The starting design was a 122-residue nanobody directed at an ASCH domain-containing protein from Lactobacillaceae.

Target sequence: MDIRLDDELFEKISAGTKTVEVFLNDDQMKHFGVGDTLAIHRASNEDDYILTSAWSIKKCRSIAEVYQKFSEKAVGLSSKELARLYPAEKVKRHGLLAIKIKLLKPNYE

Starting nanobody: QVQLVESGGGSVQAGGSLRLSCAASGSTISTYFMGWYRQAPGKQRELVAAIASGGKAGYADFVKGRFTISRDNAKNTVYLQMNSLKPEDTAVYYCKAARFGGEGGYPTQDYWGQGTQVTVSS

Structure prediction before any mutation:
């Protein structure tokens, strides 16, 4: 699975401080499981990417539940920032997946 | 819109080599992020290797320098050179083409081949 992240978030993954990625638990995610690869591309240059593996997947019913399980540092976003990405009606409809990721390549690439 | 056909699979003894090809049609792949995936019976499909449109390659940890992904945009084709093959490399190998759509960026538009069987005997 391939995603784009803003350069700031991409840098946090590269540095190893952001270890959790959050998605809506919608139809696009229904076949994504533990051990699957998440290829993370820098938004300003999609040829700059990091390969990661899904280490664990936690279903969350709300943004609050995400931060009960993971720190803001691990997510790389505050509760308020995450709420801007995922509107409340979509979160209520689908729920969220909190995915703990492991880098397949070291941060020196 | 993009159609992918894998070839070059087959049976080989452990320590042997195979070269997989992924021929694309319907559109050029020059702007696509390309990848090879594999699926063994009863297992999830897993990434083997990926190559960006600019040629930057990446590999799963289990590859350990044994495989090389390359692309030839003039032939609209991606390759996987597989060396030092092991019985645990036995799987169906799939080619994937991905490109980010317009606004919002994920998920990609993904295209998959039908797969080619690789069997490595001891």
């Amino acid at each position: 699975m391939d995603i784009r992240l803003d350069d700031e978030l991409f840098e946090k993954i590269s540095a190893g401080t952001k270890t959790v990625e959050v998605f809506l638990n919608d139809d696009q995610m229904k076949h994504f499981g533990v051990g699957d690869t998440l290829a993370i591309h820098r938004a300003s240059n999609e040829d700059d990417y990091i390969l990661t593996s899904a280490w664990s997947i936690k279903k969350c019913r709300s943004i609050a539940e995400v931060y009960q399980k993971f720190s803001e540092k691990a997510v790389g976003l505050s509760s308020k920032e995450l709420a801007r990405l995922y509107p409340a009606e979509k979160v209520k409809r689908h729920g969220l997946l909190a995915i703990k990721i492991k880098l397949l390549k070291p941060n020196y690439e | 819109q993009v159609q992918l056909v894998e070839s070059g699979g087959g049976s080989v003894q452990a320590g042997g080599s195979l070269r997989l090809s992924c021929a694309a049609s319907g559109s050029t792949i020059s702007t696509y992020f390309m990848g090879w995936y594999r699926q063994a019976p009863g297992k999830q499909r897993e990434l083997v290797a990926a190559i960006a449109s600019g040629g930057k390659a990446g590999y799963a940890d289990f590859v350990k320098g044994r495989f090389t992904i390359s692309r030839d945009n003039a032939k609209n084709t991606v390759y996987l050179q597989m060396n030092s093959l092991k019985p645990e490399d036995t799987a169906v190998y799939y080619c994937k083409a991905a490109r980010f759509g317009g606004e919002g960026g994920y998920p990609t538009q993904d295209y998959w081949g039908q797969g080619t069987q690789v069997t490595v005997s001891s």

Numbering is sequential along each chain rather than by an antibody scheme, and residues belong to the nanobody unless assigned to the target. All structures and outcomes were computed, not measured, with each variant judged by how a structure prediction model scored its interface.

CDR2 lay along target residues D47 to Y49, held by backbone hydrogen bonds and a salt bridge from K56 to target D48. In CDR3, F100, G102 and Y106 met the target's N-terminal strand, and K96 paired with target D2. Between these regions, F33 of CDR1 rested on target D2, A39, H41 and Y49, while framework L47 covered target T37 and L51. Each variant was built on and compared with the reference, the best design up to that point.

## Variant 1

Y106→W, in CDR3, gave a far better predicted binder and became the reference. The tyrosine had lain against target I3 and F23. The tryptophan kept these and reached target M1 and the helical Q28 and M29, suggesting that its broader ring covered this largely nonpolar patch more fully. The G101 backbone also gained a hydrogen bond to target R4, and D110 no longer sat close to the like-charged target D2.

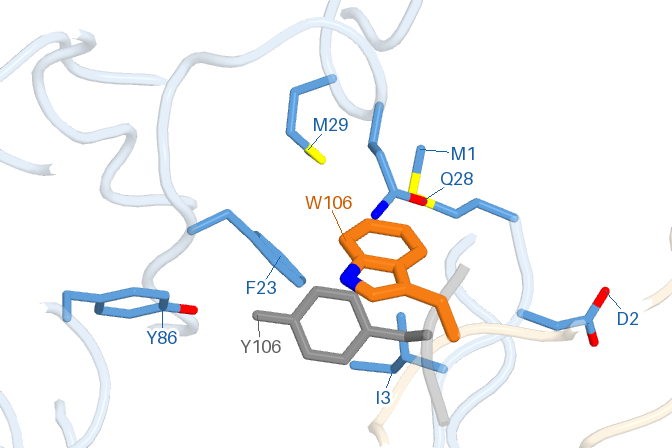
Y106→W near target M1, I3, F23, Q28 and M29, with the old side chain gray, the new one orange and target residues blue. Here and below, any dashes link polar atoms that lie close in one sampled model; only those that persist from model to model count as bonds in the text.

## Variant 2

With A50→G and Y59→S in CDR2 and G102→L in CDR3, the design ranked far worse. No reliable pose emerged. In the reference, A50 had grazed target Y49, Y59 had rested on target N107 and E109, and the G102 backbone had bonded to target R4. No single substitution could be blamed.

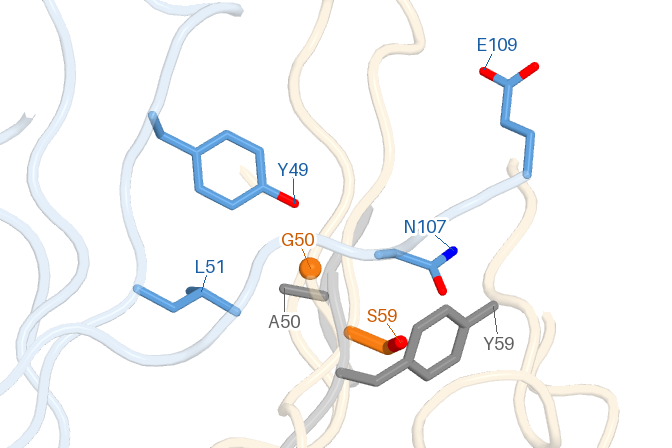
Y59→S and A50→G with target Y49, L51, N107 and E109.

## Variant 3

The CDR2 pair S53→A and Y59→W was inferior by the score. Alanine kept the backbone hydrogen bond to target D47 but lacked the hydroxyl that had supplied another. Tryptophan gave up the tyrosine's hold on target N107 and E109 and only brushed target L51, L104 and K105. Several CDR3 backbone bonds to target R4 also disappeared.

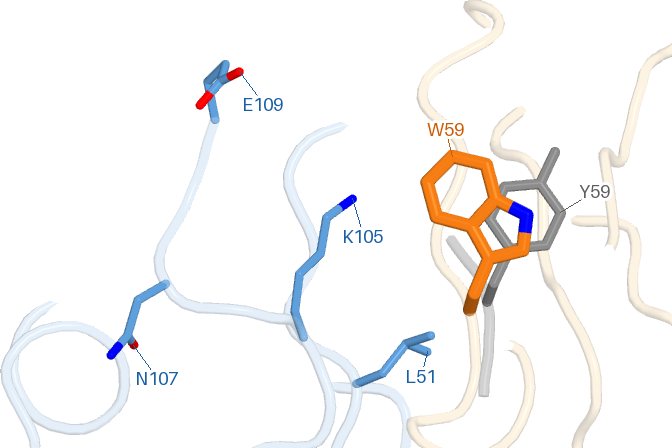
Y59→W with target L51, K105, N107 and E109.

## Variant 4

G105→L, in CDR3, ranked better and was carried forward. The backbone-to-backbone hydrogen bond with target R4 survived, and the new side chain settled against target I3 and F23. Leucine probably helped by burying hydrophobic surface that glycine could not reach.

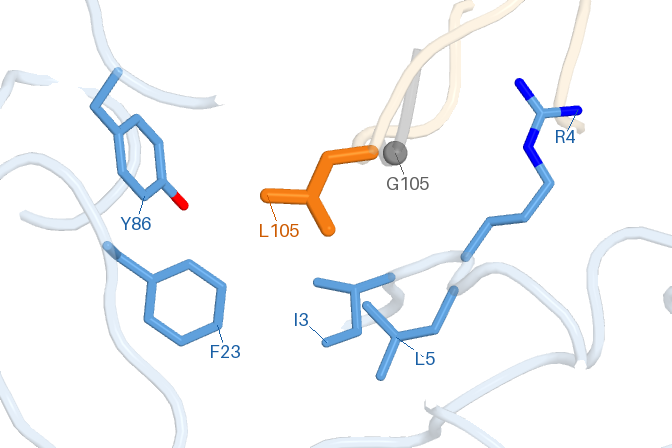
G105→L with target I3, R4, L5 and F23.

## Variant 5

E103→R, also in CDR3, produced a much poorer predicted binder. Both residues made only glancing contact with target R4, and the A50 backbone lost a hydrogen bond to target Y49. Placing a positive charge near the target arginine may have been unfavorable, but the contacts alone did not explain so large a drop.

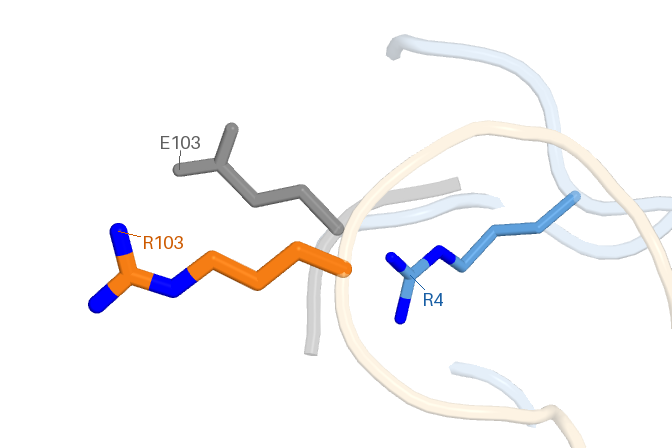
E103→R with target R4.

## Variant 6

Combining A52→L in CDR2 with F100→P in CDR3 left the design far inferior by the score. The model could not place it with confidence. A52 had fitted against target D47 and Y49, and F100 against target D2, I3, R4, H41 and E46. Crowding by leucine, loss of the ring or proline's backbone constraint could each have contributed.

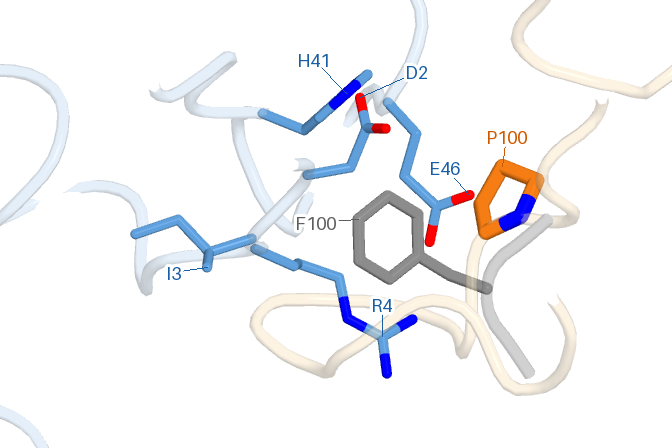
F100→P, laid onto the earlier design's pose, with target D2, I3, R4, H41 and E46.

## Variant 7

A57→P, in CDR2, ranked worse. Like alanine, proline scarcely met target Y49. The losses appeared in CDR3, where L105 left target I3 and F23 and P107 left target D2. Proline may have shifted the nanobody's seating, though nothing local accounted for this.

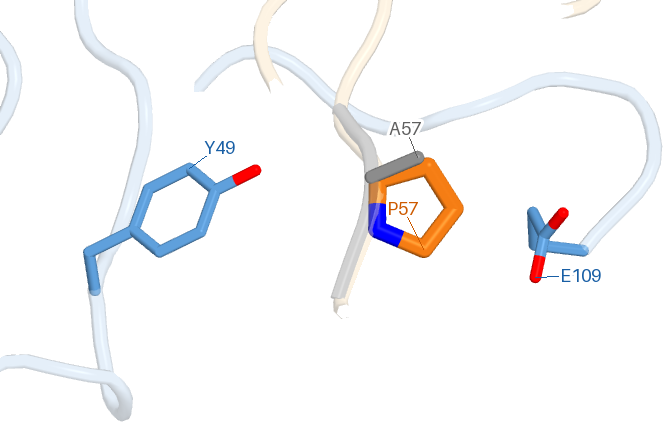
A57→P with target Y49 and E109.

## Variant 8

The CDR2 substitution K56→R was far inferior by the score. Arginine kept the salt bridge to target D48 and added contact with target Y108, but lost one of the lysine's hydrogen bonds to target Y49. F33 also left target A39, and CDR3 loosened at target I3 and R4. Charge alone seemed insufficient, with the slimmer lysine perhaps fitting better.

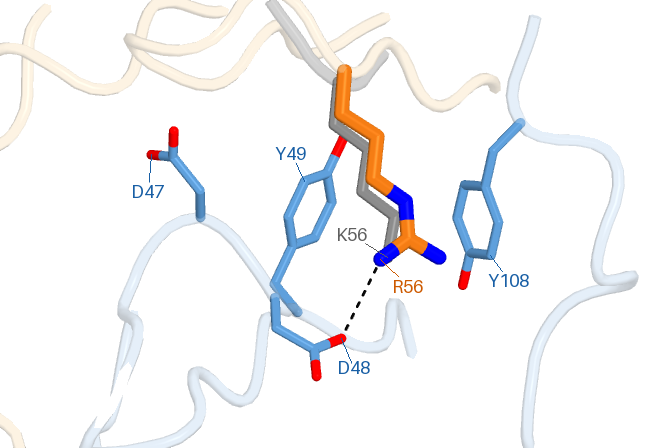
K56→R with target D47, D48, Y49 and Y108.

## Variant 9

A57→P together with W106→F gave a poorer predicted binder. Proline again only grazed target Y49. Whereas tryptophan had spanned target M1, I3, F23, Q28 and M29, phenylalanine merely brushed Q28. Since A57→P had ranked worse alone, the decline could not be assigned to the smaller ring.

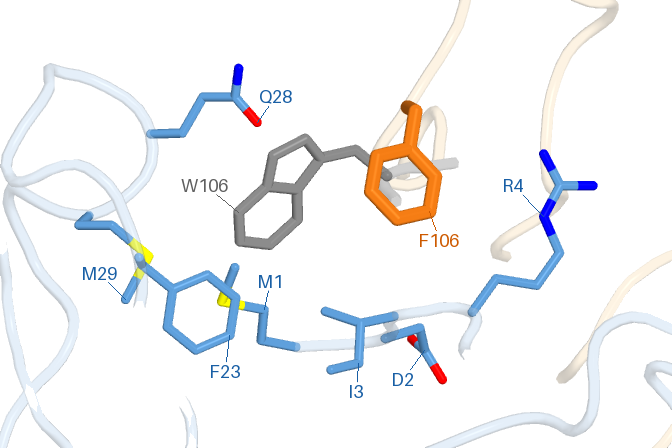
W106→F with target M1, I3, F23, Q28 and M29.

## Variant 10

G58→N, in CDR2, ranked much worse. Asparagine retained the backbone bond to target Y49, added another hydrogen bond to it and lay against target Y49 and L51. However, F33 lost target A39, G101 lost target R4 and L105 lost target I3. A side chain here may have gained local contacts by displacing the rest of the interface.

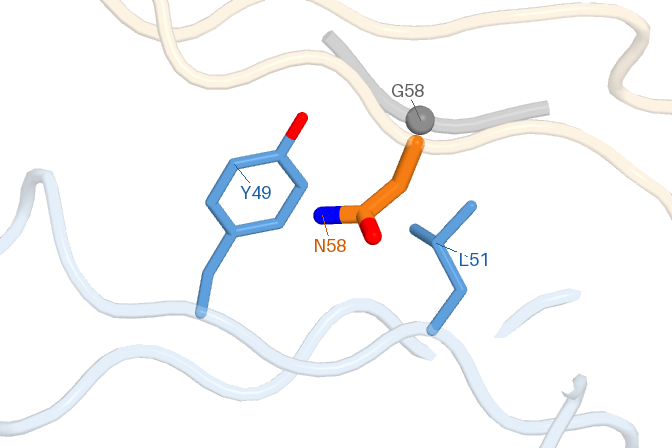
G58→N with target Y49 and L51.

## Variant 11

When G58→N was joined by F100→M and G102→Y in CDR3, the result was a far poorer predicted binder. No dependable pose was found. The substitutions altered glycines that had bonded to target Y49 and R4 and removed the ring beside target H41. G58→N was already costly alone, so the others' shares remained unknown.

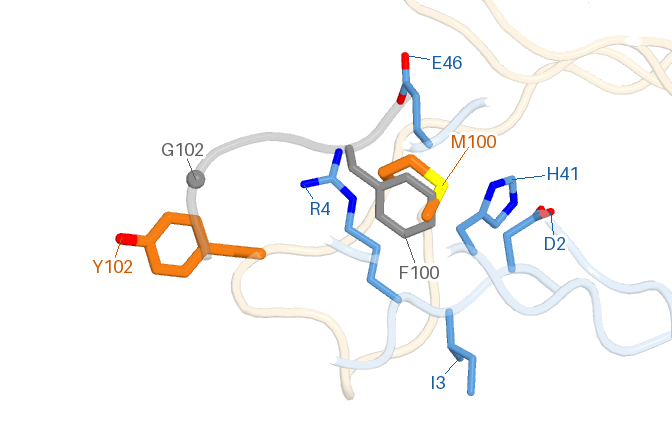
F100→M and G102→Y with target D2, I3, R4, H41 and E46.

## Variant 12

F33→R, in CDR1, was markedly inferior by the score. Its placement on the target was uncertain. Although arginine might have paired with target D2, a flexible charged chain was probably a poor replacement for a ring that also covered target A39, H41 and Y49.

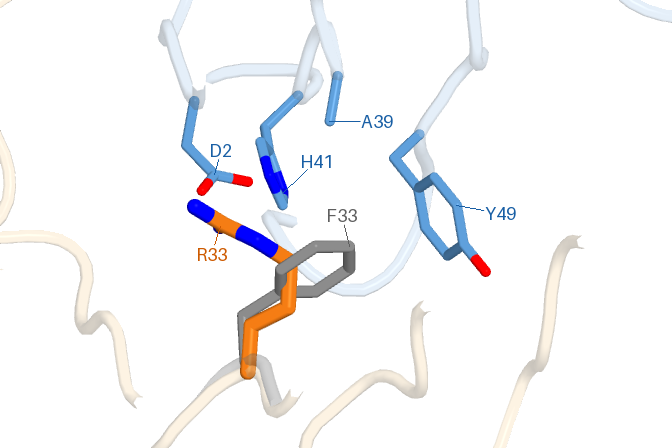
F33→R, laid onto the earlier design's pose, with target D2, A39, H41 and Y49.

## Variant 13

At the same position, F33→M ranked worse. Methionine still met target D2 and H41 but no longer reached target A39 or Y49. Hydrophobic character apparently preserved part of the fit, while the flat ring filled the site more completely.

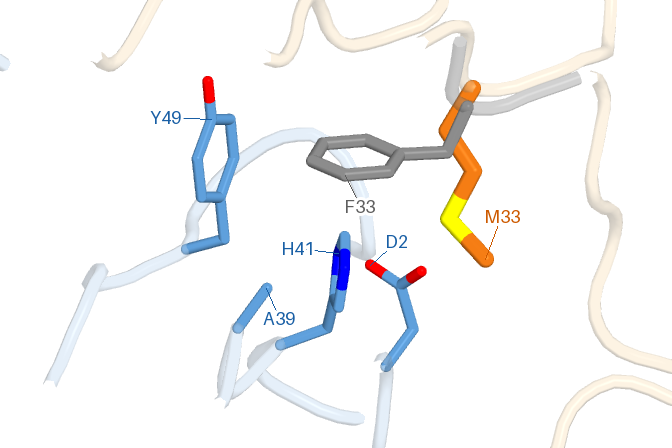
F33→M with target D2, A39, H41 and Y49.

## Variant 14

F33→N, A50→P and G104→T, one in each CDR, made a much poorer predicted binder. Asparagine retained only target H41. Proline lay against target Y49 and L51 but lost alanine's backbone bond to Y49, while threonine kept glycine's bond to target R4. The salt bridge from K56 to target D48 also broke. The result agreed with a need for the ring at 33, without isolating it.

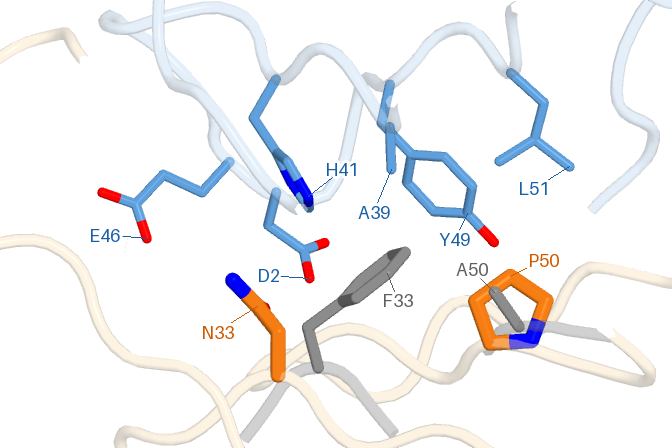
F33→N and A50→P with target D2, A39, H41, Y49 and L51.

## Variant 15

K56→R combined with G102→S was inferior by the score. Arginine again kept the salt bridge to target D48 while losing a hydrogen bond to target Y49, and F33 left target A39. Serine preserved the backbone bond to target R4. The drop was smaller than with K56→R alone, suggesting that serine softened it.

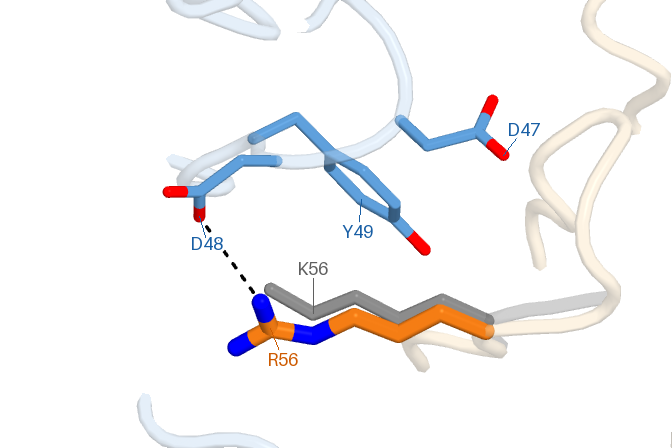
K56→R with target D47, D48 and Y49.

## Variant 16

L105→W, in CDR3, ranked about level with the reference, so leucine stayed. Tryptophan kept the contacts with target I3 and F23 and the backbone bond to target R4, and also leaned on that arginine. Meanwhile G101 lost its bond to target R4 and D110 approached target D2. The site seemed to accept extra bulk without rewarding it.

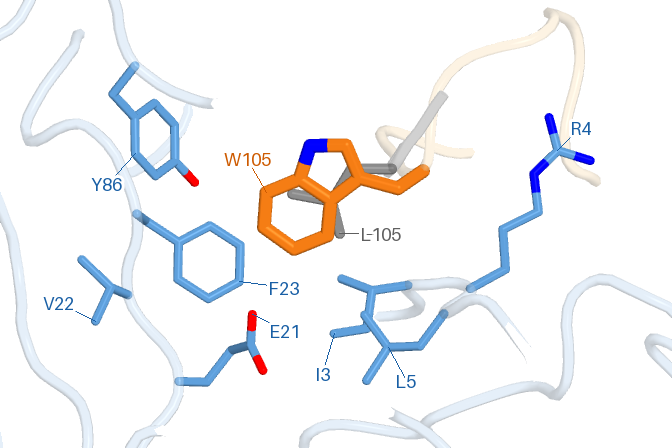
L105→W with target I3, R4, L5 and F23.

## Variant 17

T28→S in CDR1, with G102→S and W106→F in CDR3, was superior by the score, and all three were carried forward. Position 28 had no stable target contact before or after. S102 only brushed target R4, but the E103 backbone now bonded to that arginine. Phenylalanine matched the tryptophan's coverage of target M1, I3, F23, Q28 and M29, unlike in variant 9, so its fit apparently depended on the surrounding residues. The gain could not be traced to one substitution.

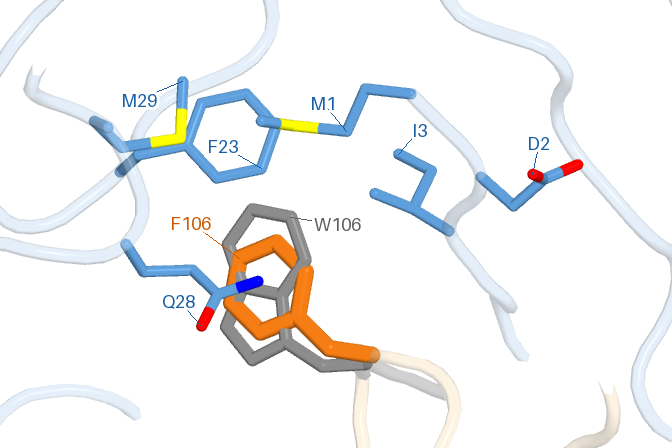
W106→F with target M1, I3, F23, Q28 and M29.

## Variant 18

F100→L, in CDR3, ranked far worse. The model gave no trustworthy pose. This single change showed that leucine could not stand in for the ring lying among target D2, I3, R4, H41 and E46, suggesting that size and flat shape mattered beyond hydrophobicity.

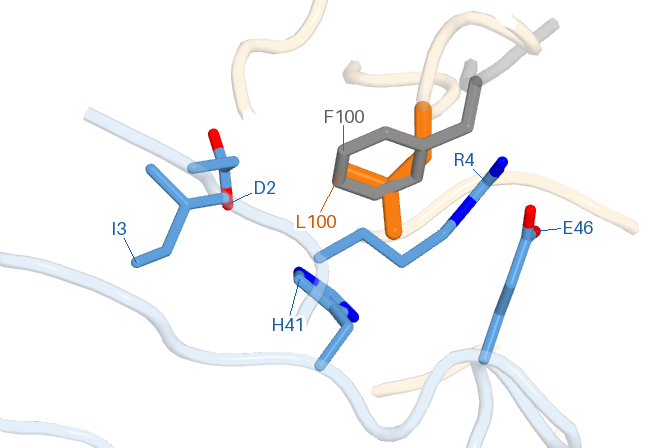
F100→L with target D2, I3, R4, H41 and E46.

## Variant 19

The CDR3 pair K96→H and F106→Y gave a better predicted binder and became the reference. Histidine gave up the salt bridge to target D2 and only grazed it. Tyrosine lost target M1 but kept target I3, F23, Q28 and M29, a wider reach than it had in the starting design. These contacts did not explain the improvement, and the substitutions were not tested separately.

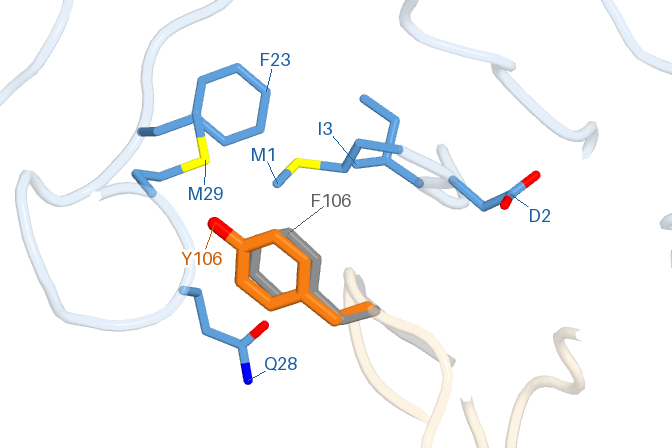
F106→Y with target M1, I3, F23, Q28 and M29.

## Final design and target preferences

Variant 19 was the best design overall, ranking far better than the start with a confidently predicted interface. It carried T28→S, K96→H, G102→S and G105→L, while position 106 had returned to tyrosine.

Final nanobody: QVQLVESGGGSVQAGGSLRLSCAASGSSISTYFMGWYRQAPGKQRELVAAIASGGKAGYADFVKGRFTISRDNAKNTVYLQMNSLKPEDTAVYYCHAARFGSEGLYPTQDYWGQGTQVTVSS

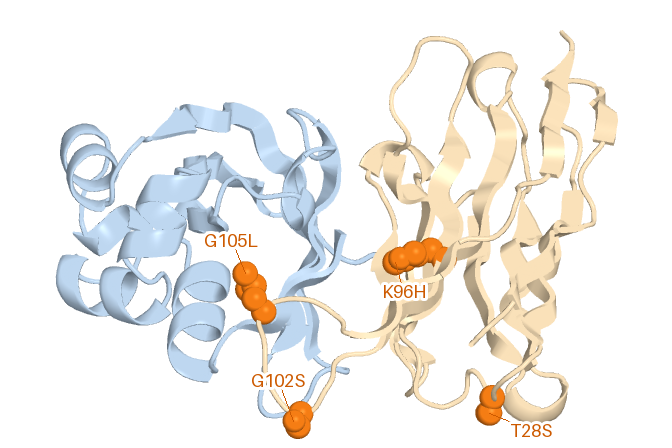
The whole final complex, with the target pale blue, the nanobody pale orange and side chains that differ from the start as orange spheres.

The predictions favored phenylalanine at both 33 and 100, beside target D2 and H41; every replacement tried there, alone or in combination, ranked worse. The patch around target I3 and F23 favored a hydrophobic side chain at 105, where leucine sufficed, and an aromatic ring at 106 that also reached target Q28 and M29. Tryptophan, phenylalanine and tyrosine each achieved that reach in a suitable sequence context.

The polar contacts relied largely on backbone: CDR3 against target R4, and CDR2 against target D47 and Y49. The best designs kept a small residue at 102, glutamate at 103, lysine at 56 opposite target D48 and glycine at 58. They also retained A50, A52, S53 and Y59, although these were changed only in combinations, whereas the salt bridge from position 96 proved dispensable. The predictions disfavored arginine at 33, 56 or 103, proline at 57, asparagine at 58 and, above all, losing the rings at 33 and 100.